# Swapping side chains on a nanobody against a DUF1476 protein

The starting design was a nanobody (VHH) modelled against the helices of a DUF1476 domain-containing protein from Pseudomonadota.

Target sequence: MSSFDERKNALETKFVLDAAKEFKVAAKRNKALGLWVADIIGHTDPDKYALEVIASDMEEAGDDDVFRKVKSDLATAGADISDEAIREKMAALLSEARTSVYESE

Starting nanobody: QVQLQESGGGLVQPGSSLRLSCAASGFISPDHLMAWVRQAPGKGPEWVSSIIYGLPVAWYATSVKGRFSISRDNPSKTLYLQMNSLRPEDSAVYYCARFHLFDDNDDDLYRGQGTQVTVSS

Folding the sequences together gives this model.
């Protein structure tokens, strides 16, 4: 790899990283949300459940599909968790994920 | 050591198709995020599409949804981007990238050299 190619790669790697950060924030939030729900419902494979929550986030904008999956799974398990409590947890976890991704070096 | 190499770019007319390839050397795990990102001259980078290697779903930017398709071939460790109905605004250098999805440490972040796509009449 030439010196020119090495310099170009370093600069463009930084730009690629920046472009993917919001996708990482969403994925980290959804993993944390999935683990939280898995604990409430007593899921036997929490990591697998968390991946299912990540996969449910199919829309580029918004998180309504994630909310609907989590609400449905909580209801099926008989958990008494309100819509407001779910949305509040989602917002808190998103804030935590954003801090983690953007404040890491 | 992981290396990514993009190929398949070129000069095409509007409405044409191209298939980009991203060949990876080294280990890929189910938790790796693979992404296509593009950068047009004078613009910042734009995320195009992603797949988490271990999941059967893909994500797309609104600007390419319905026209582009991301896929992978596990035996050859190759990521593909099928680009249909190309438009002049799709002209860019296209990069593939691999990220560790949940690790905040960027030690496992890689990208290739890029492949130029130019769509002009």
């Amino acid at each position: 790899m030439s010196s020119f190619d090495e310099r170009k790669n370093a600069l463009e790697t930084k730009f690629v990283l920046d472009a993917a950060k919001e996708f990482k924030v969403a994925a980290k939030r959804n993993k944390a949300l999935g683990l939280w729900v898995a604990d409430i419902i007593g899921h036997t494979d929490p990591d697998k459940y968390a991946l299912e929550v990540i996969a449910s986030d199919m829309e580029e904008a918004g998180d309504d599909d994630v909310f609907r999956k989590v609400k449905s799974d909580l209801a099926t398990a008989g958990a008494d968790i309100s819509d407001e409590a779910i949305r509040e947890k989602m917002a808190a976890l998103l804030s935590e994920a954003r801090t983690s991704v953007y404040e890491s070096e | 050591q992981v290396q990514l190499q993009e190929s398949g770019g070129g000069l095409v007319q509007p409405g044409s198709s191209l298939r980009l390839s991203c060949a990876a050397s080294g280990f890929i795990s189910p938790d790796h995020l693979m992404a296509w990102v593009r950068q047009a001259p004078g613009k910042g980078p734009e995320w195009v599409s992603s797949i988490i290697y271990g999941l059967p779903v893909a994500w797309y930017a609104t600007s390419v949804k319905g026209r582009f398709s991301i896929s992978r071939d596990n035996p050859s460790k190759t990521l593909y981007l099928q680009m249909n109905s190309l438009r002049p605004e799709d002209s860019a250098v296209y990069y593939c990238a691999r990220f560790h999805l949940f690790d905040d440490n960027d030690d496992d972040l890689y990208r290739g050299q890029g492949t130029q796509v130019t769509v002009s009449s």

Every structure and binding change described here is a computational prediction, and none was observed experimentally. Numbering runs sequentially along each chain, without an antibody scheme, and residues belong to the nanobody unless marked as the target's.

The framework formed part of the interface, with Val37, Pro45, Tyr95 and Arg111 lying along target Thr13, Phe15, Val16 and Ala19. Among the binding loops, Leu33 of CDR1 joined Ser50 and Trp59 of CDR2 around target Phe23, while Leu55 covered target Leu51, Ile54 and Ala55. CDR3 ran from target Leu17 and Ala20 to a positively charged strip of target Lys24, Lys28 and Lys31.

## Step 1: p.Ser29Phe + p.Phe99Leu + p.Leu109Asp

With these swaps, predicted binding went up, and all three were carried forward. In CDR3, Leu109 had rested on target Leu17. Asp109 kept that contact and added a salt bridge to target Lys24, while Leu99 met target Ala20 and Lys24 in place of the phenylalanine's target Leu17 and Ala20. Lysine has a greasy stem and a charged tip, so this pair plausibly satisfied both. Position 29 had no steady contact before or after.

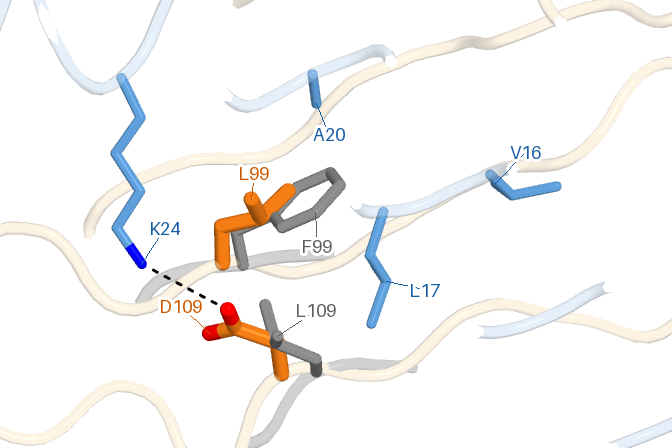
The p.Phe99Leu + p.Leu109Asp swaps near target Val16, Leu17, Ala20 and Lys24, with old side chains gray, new ones orange and target residues blue. Dashes in these pictures mark polar contacts in a single prediction; the text goes by what most predictions agree on, which may be fewer bonds.

## Step 2: p.Ser50Phe + p.Phe102Val

In silico, affinity fell far below that of the best design so far. Ser50 had sat against target Phe23, and Phe102 against target Lys31, Leu51 and Ile54. The variant could not be placed reliably, so crowding by the new ring and poorer coverage by valine are only possible explanations.

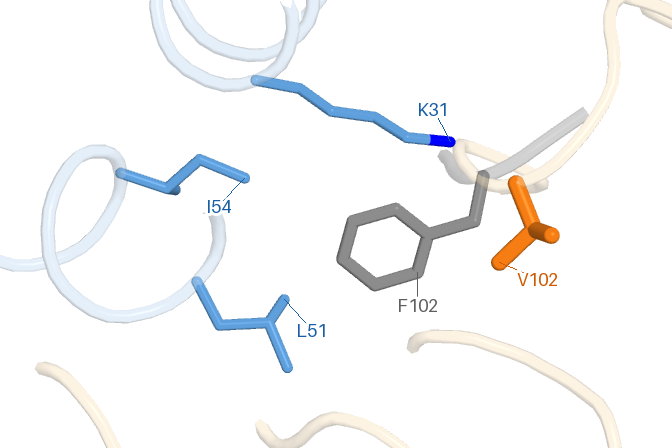
The p.Phe102Val swap with target Lys31, Leu51 and Ile54.

## Step 3: p.Leu55Val + p.Ala58Gly + p.His100Lys + p.Asp107Gly

Here the swaps raised predicted binding and were kept. In CDR2, the shorter Val55 held target Leu51 and Ala55 but released target Ile54, and neither new glycine made steady contact. Lys100 preserved histidine's backbone hydrogen bond to target Lys24. These local changes hardly explain the gain, though new contacts from Trp47 to target Ala19 and from Ala97 to target Leu17 suggest a shift in seating.

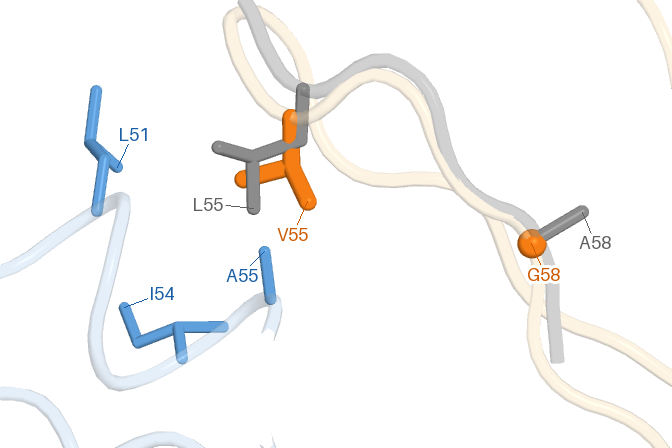
The p.Leu55Val + p.Ala58Gly swaps with target Leu51, Ile54 and Ala55.

## Step 4: p.Ile52Arg + p.Gly58Ala + p.Leu99Val + p.Gly107Glu

Modelled binding went down sharply with this set, leaving no dependable complex. Ile52 had touched target Phe23, and Leu99 target Leu17 and Lys24, while both glycines lacked steady partners. Putting a charge into the first nonpolar contact, or shortening the second, may have been costly.

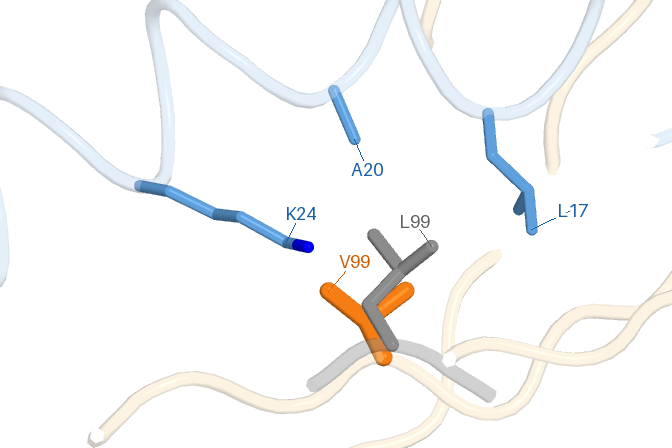
The p.Leu99Val swap with target Leu17, Ala20 and Lys24.

## Step 5: p.Leu33Ala + p.Lys100Gln

Computed affinity was on par with the best design so far, and the pair was not adopted. Ala33 gave up leucine's contact with target Phe23, but Leu99 now reached that ring, perhaps compensating. Gln100 retained the hydrogen bond to target Lys24, which came from the nanobody's backbone and so needed no particular side chain.

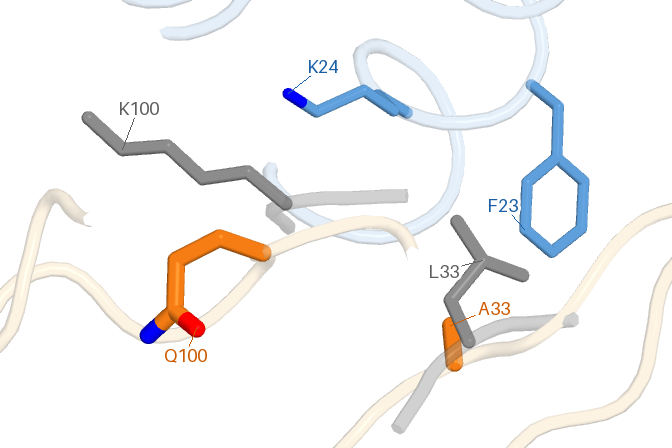
The p.Leu33Ala + p.Lys100Gln swaps with target Phe23 and Lys24.

## Step 6: p.Val57Gly + p.Lys100Asp

This pair lowered predicted binding. Val57 had leaned on target Ala55 and Met58, whereas glycine only grazed the methionine. Asp100 kept the backbone bond to target Lys24 but formed no salt bridge, a reminder that nearby opposite charges do not always pair. Either swap could have caused the decline.

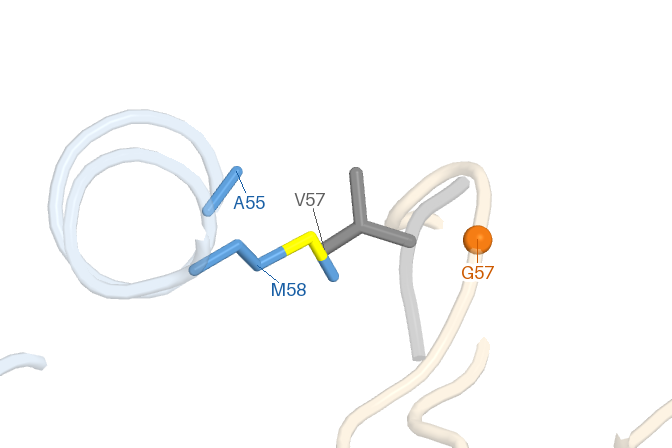
The p.Val57Gly swap with target Ala55 and Met58.

## Step 7: p.Ile28Thr + p.His32Tyr + p.Leu33Thr + p.Val57Gly

Predicted binding went up with these four, and they were carried forward. Thr33 stayed against target Phe23, and positions 28 and 32 remained without steady contacts. Gly57 again surrendered valine's packing, but this time framework Lys65 gained hydrogen bonds to the backbone of target Met58 and Glu59, which may have offset the loss. The same glycine swap had now appeared in both a decline and a gain, so its own effect was unclear.

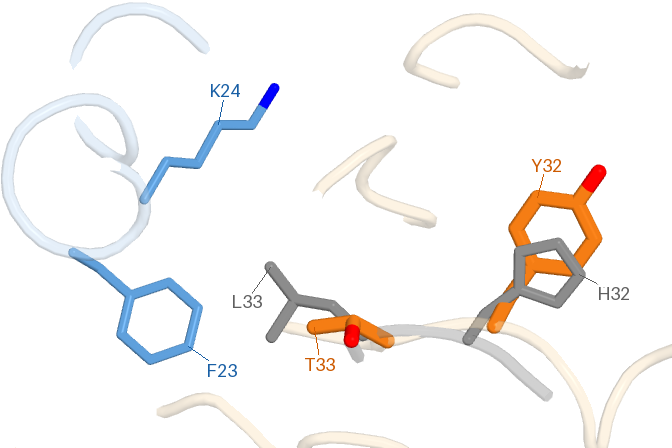
The p.His32Tyr + p.Leu33Thr swaps with target Phe23 and Lys24.

## Step 8: p.Gly57Met + p.Trp59Lys + p.Leu99Glu + p.Asp109Trp

In silico, affinity declined steeply, and no trustworthy arrangement emerged. Gly57 had made little contact, but Trp59 had covered target Phe23, Ile54 and Met58, and Leu99 target Ala20, Phe23 and Lys24. Both hydrophobic side chains became charged just as Asp109's salt bridge to target Lys24 was removed, so several anchors probably failed together.

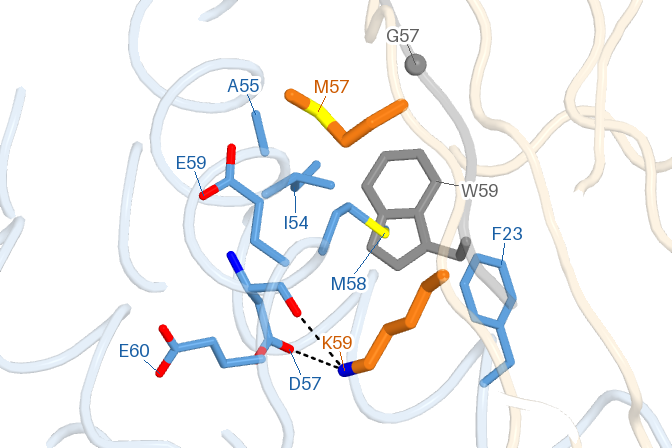
The p.Gly57Met + p.Trp59Lys swaps with target Phe23, Ile54, Ala55, Asp57, Met58, Glu59 and Glu60.

## Step 9: p.Val55Ile + p.Gly57Trp + p.Trp59Val + p.Leu99Trp

Here the swaps greatly lowered modelled binding. Ile55 and Trp57 added packing around target Ala55, but Val59 lost tryptophan's hydrogen bond to the backbone of target Asp57. Trp99 reached target Leu17 and left target Phe23, as did contact from Thr33 with that ring. Extra bulk apparently could not replace well-placed interactions.

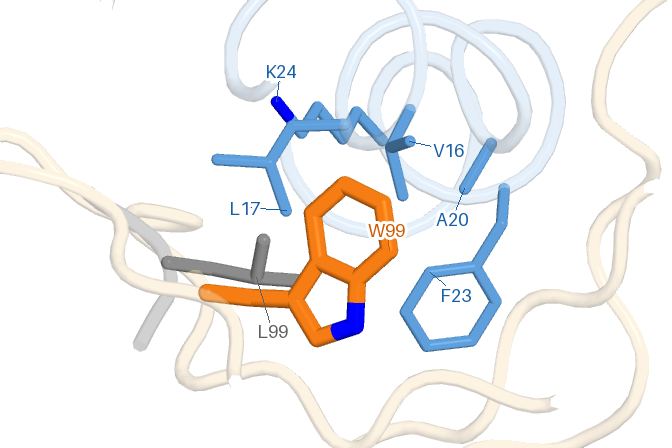
The p.Leu99Trp swap with target Val16, Leu17, Ala20, Phe23 and Lys24.

## Step 10: p.Tyr53Pro + p.Trp59Arg

With this pair, predicted binding went up, and both swaps were kept. Arg59 shed tryptophan's packing on target Ile54 and Met58 but stayed against target Phe23. It hydrogen-bonded to the backbone of target Ile54, Ala55 and Asp57, where tryptophan had bonded only to the last.

A target helix ends here, and helix ends of this kind expose carbonyl oxygens, which probably suited arginine's several donors. Pro53 only brushed target Leu51, though it may have helped by stiffening CDR2.

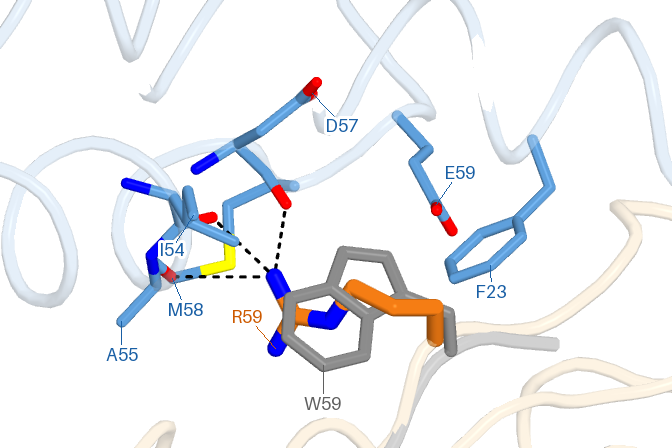
The p.Trp59Arg swap with target Phe23, Ile54, Ala55, Asp57, Met58 and Glu59.

## Step 11: p.Gly54Ala + p.Leu99Asn + p.Leu101Ile + p.Asp109Asn

Computed affinity dropped far below the best design so far. The polar Asn99 lost leucine's packing on target Ala20, Phe23 and Lys24, and the neutral Asn109 lost the salt bridge. Ile101 kept its packing but not its backbone bond to target Lys28, and Ala54 had no steady partner. The weakened hold around target Lys24 seems the likeliest cause.

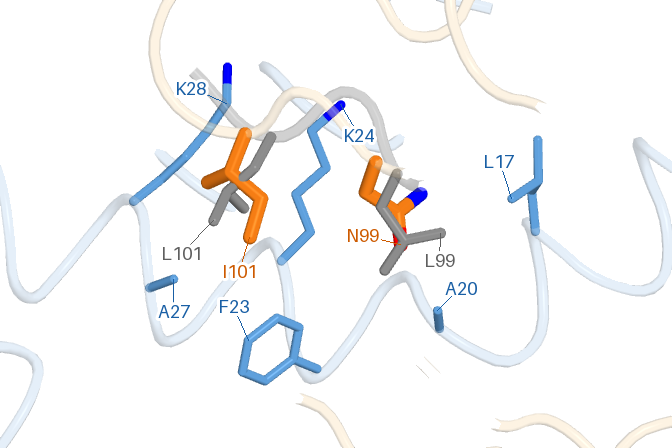
The p.Leu99Asn + p.Leu101Ile swaps with target Leu17, Ala20, Phe23, Lys24, Ala27 and Lys28.

## Step 12: p.Thr33Leu + p.Pro53Val + p.Arg59Tyr + p.Phe102Met

These swaps lowered predicted binding substantially. Tyr59, with a single hydroxyl, retained only the hydrogen bond to target Ile54. Met102 touched just target Lys31, whereas the phenylalanine ring had also spanned target Ala27, Lys28 and Ile54. Positions 33 and 53 kept their contacts, so suspicion falls on the other two.

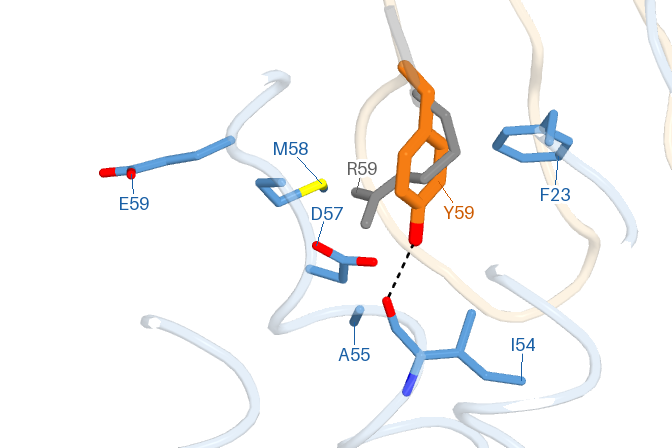
The p.Arg59Tyr swap with target Phe23, Ile54, Ala55, Asp57, Met58 and Glu59.

## Step 13: p.Leu99Ile + p.Leu101Gln

Modelled binding went down with this pair. Ile99 held target Lys24 but lost target Ala20 and Phe23, suggesting that branching position mattered as well as greasiness. Gln101 stayed on target Phe23 and bonded to the backbone of target Lys24, but gave up leucine's packing on target Lys24 and Ala27.

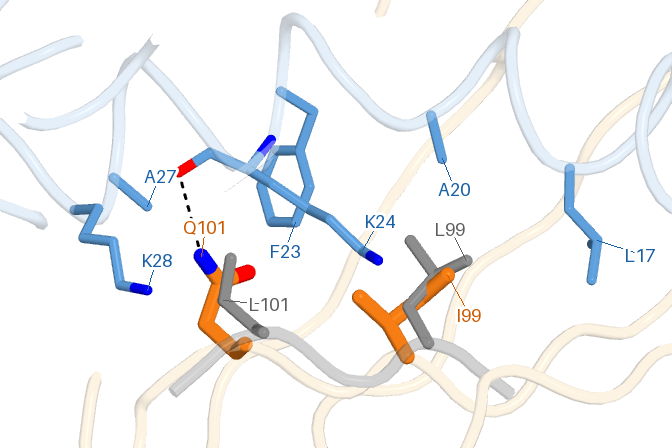
The p.Leu99Ile + p.Leu101Gln swaps with target Leu17, Ala20, Phe23, Lys24, Ala27 and Lys28.

## Step 14: p.Val55Met + p.Leu101Tyr + p.Asp109Tyr

In silico, this variant's affinity declined severely, and its placement was uncertain. Val55 had fitted against target Leu51, Ile54 and Ala55, and Leu101 against target Phe23, Lys24 and Ala27. Larger residues may have crowded those sites, and Tyr109 offered no charge to replace aspartate's pairing with target Lys24.

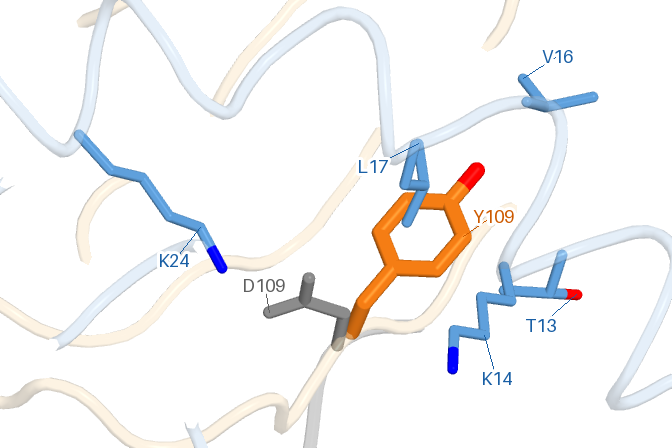
The p.Asp109Tyr swap, laid onto the earlier design's pose, with target Thr13, Lys14, Val16, Leu17 and Lys24.

## Step 15: p.Pro53Val + p.Gly54Leu + p.Arg59Ile

Here the swaps lowered predicted binding. Leu54 settled onto target Leu51, which glycine had only skimmed, while Val53 made no steady contact. Isoleucine has no side-chain donors, so position 59 lost its hydrogen bonds, along with most of its contact with target Phe23. That loss likely outweighed the new packing.

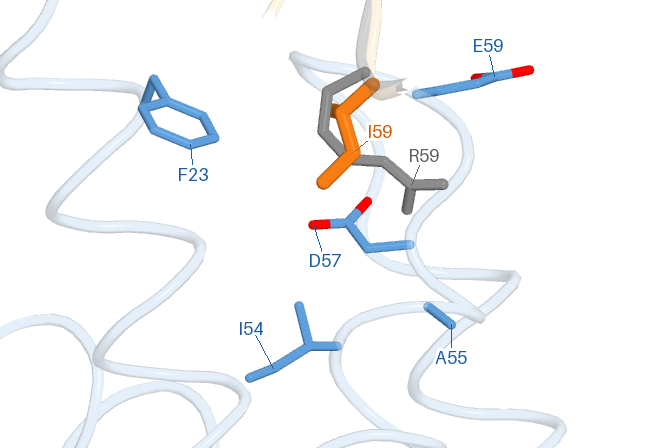
The p.Arg59Ile swap with target Phe23, Ile54, Ala55, Asp57 and Glu59.

## Step 16: p.Gly54Ser + p.Asp109Leu + p.Tyr110Trp

Computed binding went down a long way with this set. Leu109 lay against target Thr13 and Leu17 without a salt bridge, Trp110 reached target Asn9, and Ser54 changed little. Asp106 took over the pairing with target Lys24, but Pro45 and Tyr95 came off target Val16. A bridge from elsewhere in the loop was apparently not enough to preserve the fit.

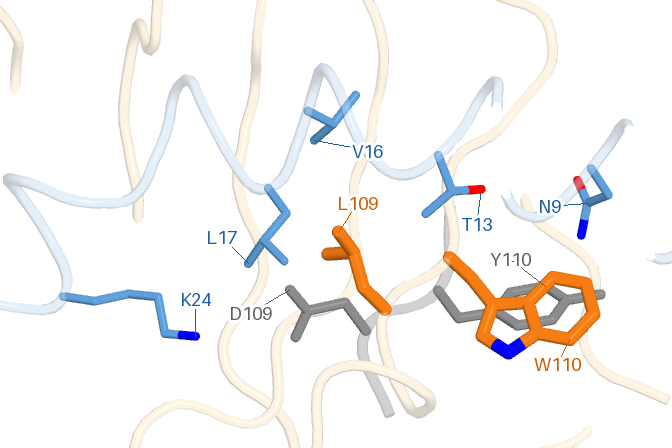
The p.Asp109Leu + p.Tyr110Trp swaps with target Asn9, Thr13, Val16, Leu17 and Lys24.

## Step 17: p.Ile52Met + p.Leu99Glu + p.Leu101Thr + p.Phe102Met

Predicted affinity fell far short of the best design so far, with no credible complex to inspect. Ile52, Leu99 and Leu101 had all touched target Phe23, and Phe102 had extended the coverage to target Lys31. Reshaping all four, two with polar or charged residues, probably broke up this nonpolar surface.

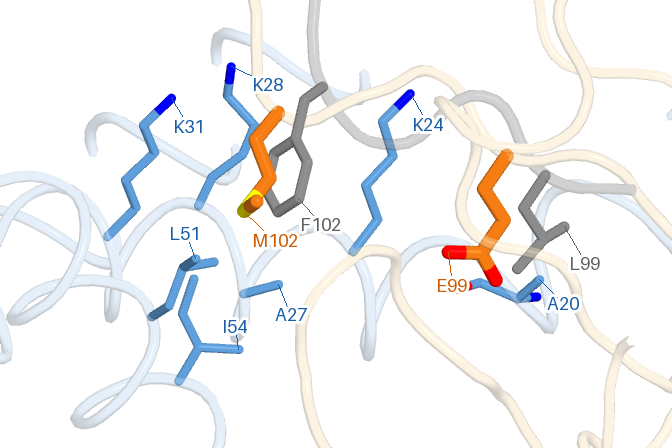
The p.Leu99Glu + p.Phe102Met swaps with target Ala20, Lys24, Ala27, Lys28, Lys31, Leu51 and Ile54.

## Step 18: p.Ile52Asn + p.Asp109Arg

This pair sharply lowered modelled binding and left the docking unresolved. Asn52 put a polar amide where isoleucine had met target Phe23. Arg109 reversed the charge that had faced target Lys24, presumably turning attraction into repulsion.

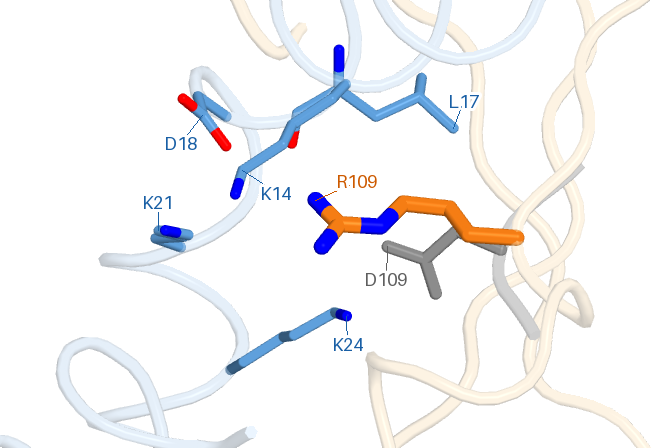
The p.Asp109Arg swap, laid onto the earlier design's pose, with target Lys14, Leu17, Asp18, Lys21 and Lys24.

## The resulting design

The best design overall came from step 10 and combined the swaps of steps 1, 3, 7 and 10. It was predicted to bind far better than the start, with a confidently modelled interface.

Final nanobody: QVQLQESGGGLVQPGSSLRLSCAASGFTFPDYTMAWVRQAPGKGPEWVSSIIPGVPGGRYATSVKGRFSISRDNPSKTLYLQMNSLRPEDSAVYYCARLKLFDDNDGDDYRGQGTQVTVSS

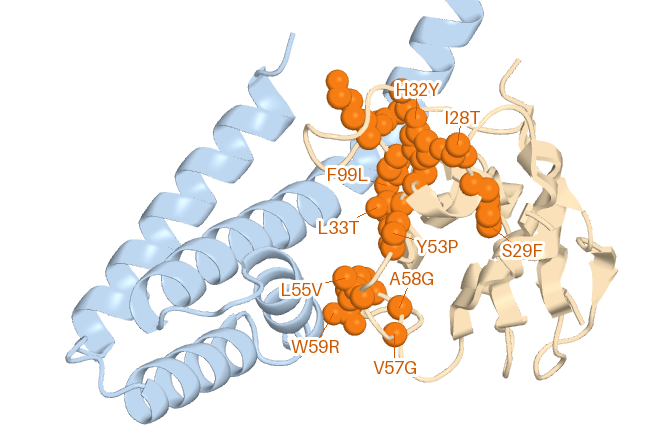
The whole final complex, with the target pale blue, the nanobody pale orange and side chains that differ from the start as orange spheres.

## What this target wants from a binder

No swap was tested alone, so these preferences are inferred from combinations. The predictions favored a closely fitted nonpolar surface around target Phe23 and along its helix, supplied by Ile52, Leu99, Leu101 and the ring of Phe102. Val55 covered the neighboring helix at target Leu51, Ile54 and Ala55, while the unchanged framework held the region around target Val16.

They also favored two precisely placed charged residues: aspartate at 109 to pair with target Lys24, and arginine at 59 to donate hydrogen bonds to the backbone of target Ile54, Ala55 and Asp57. Positions 33 and 100 appeared more forgiving.

The predictions argued against removing or reversing the charge at 109, trading Arg59 for a side chain with fewer donors, or putting polar residues at 52, 99 or 101. Even nonpolar replacements for Ile52, Leu99, Leu101 and Phe102 appeared only in variants predicted to bind more weakly, suggesting that shape mattered as much as hydrophobicity.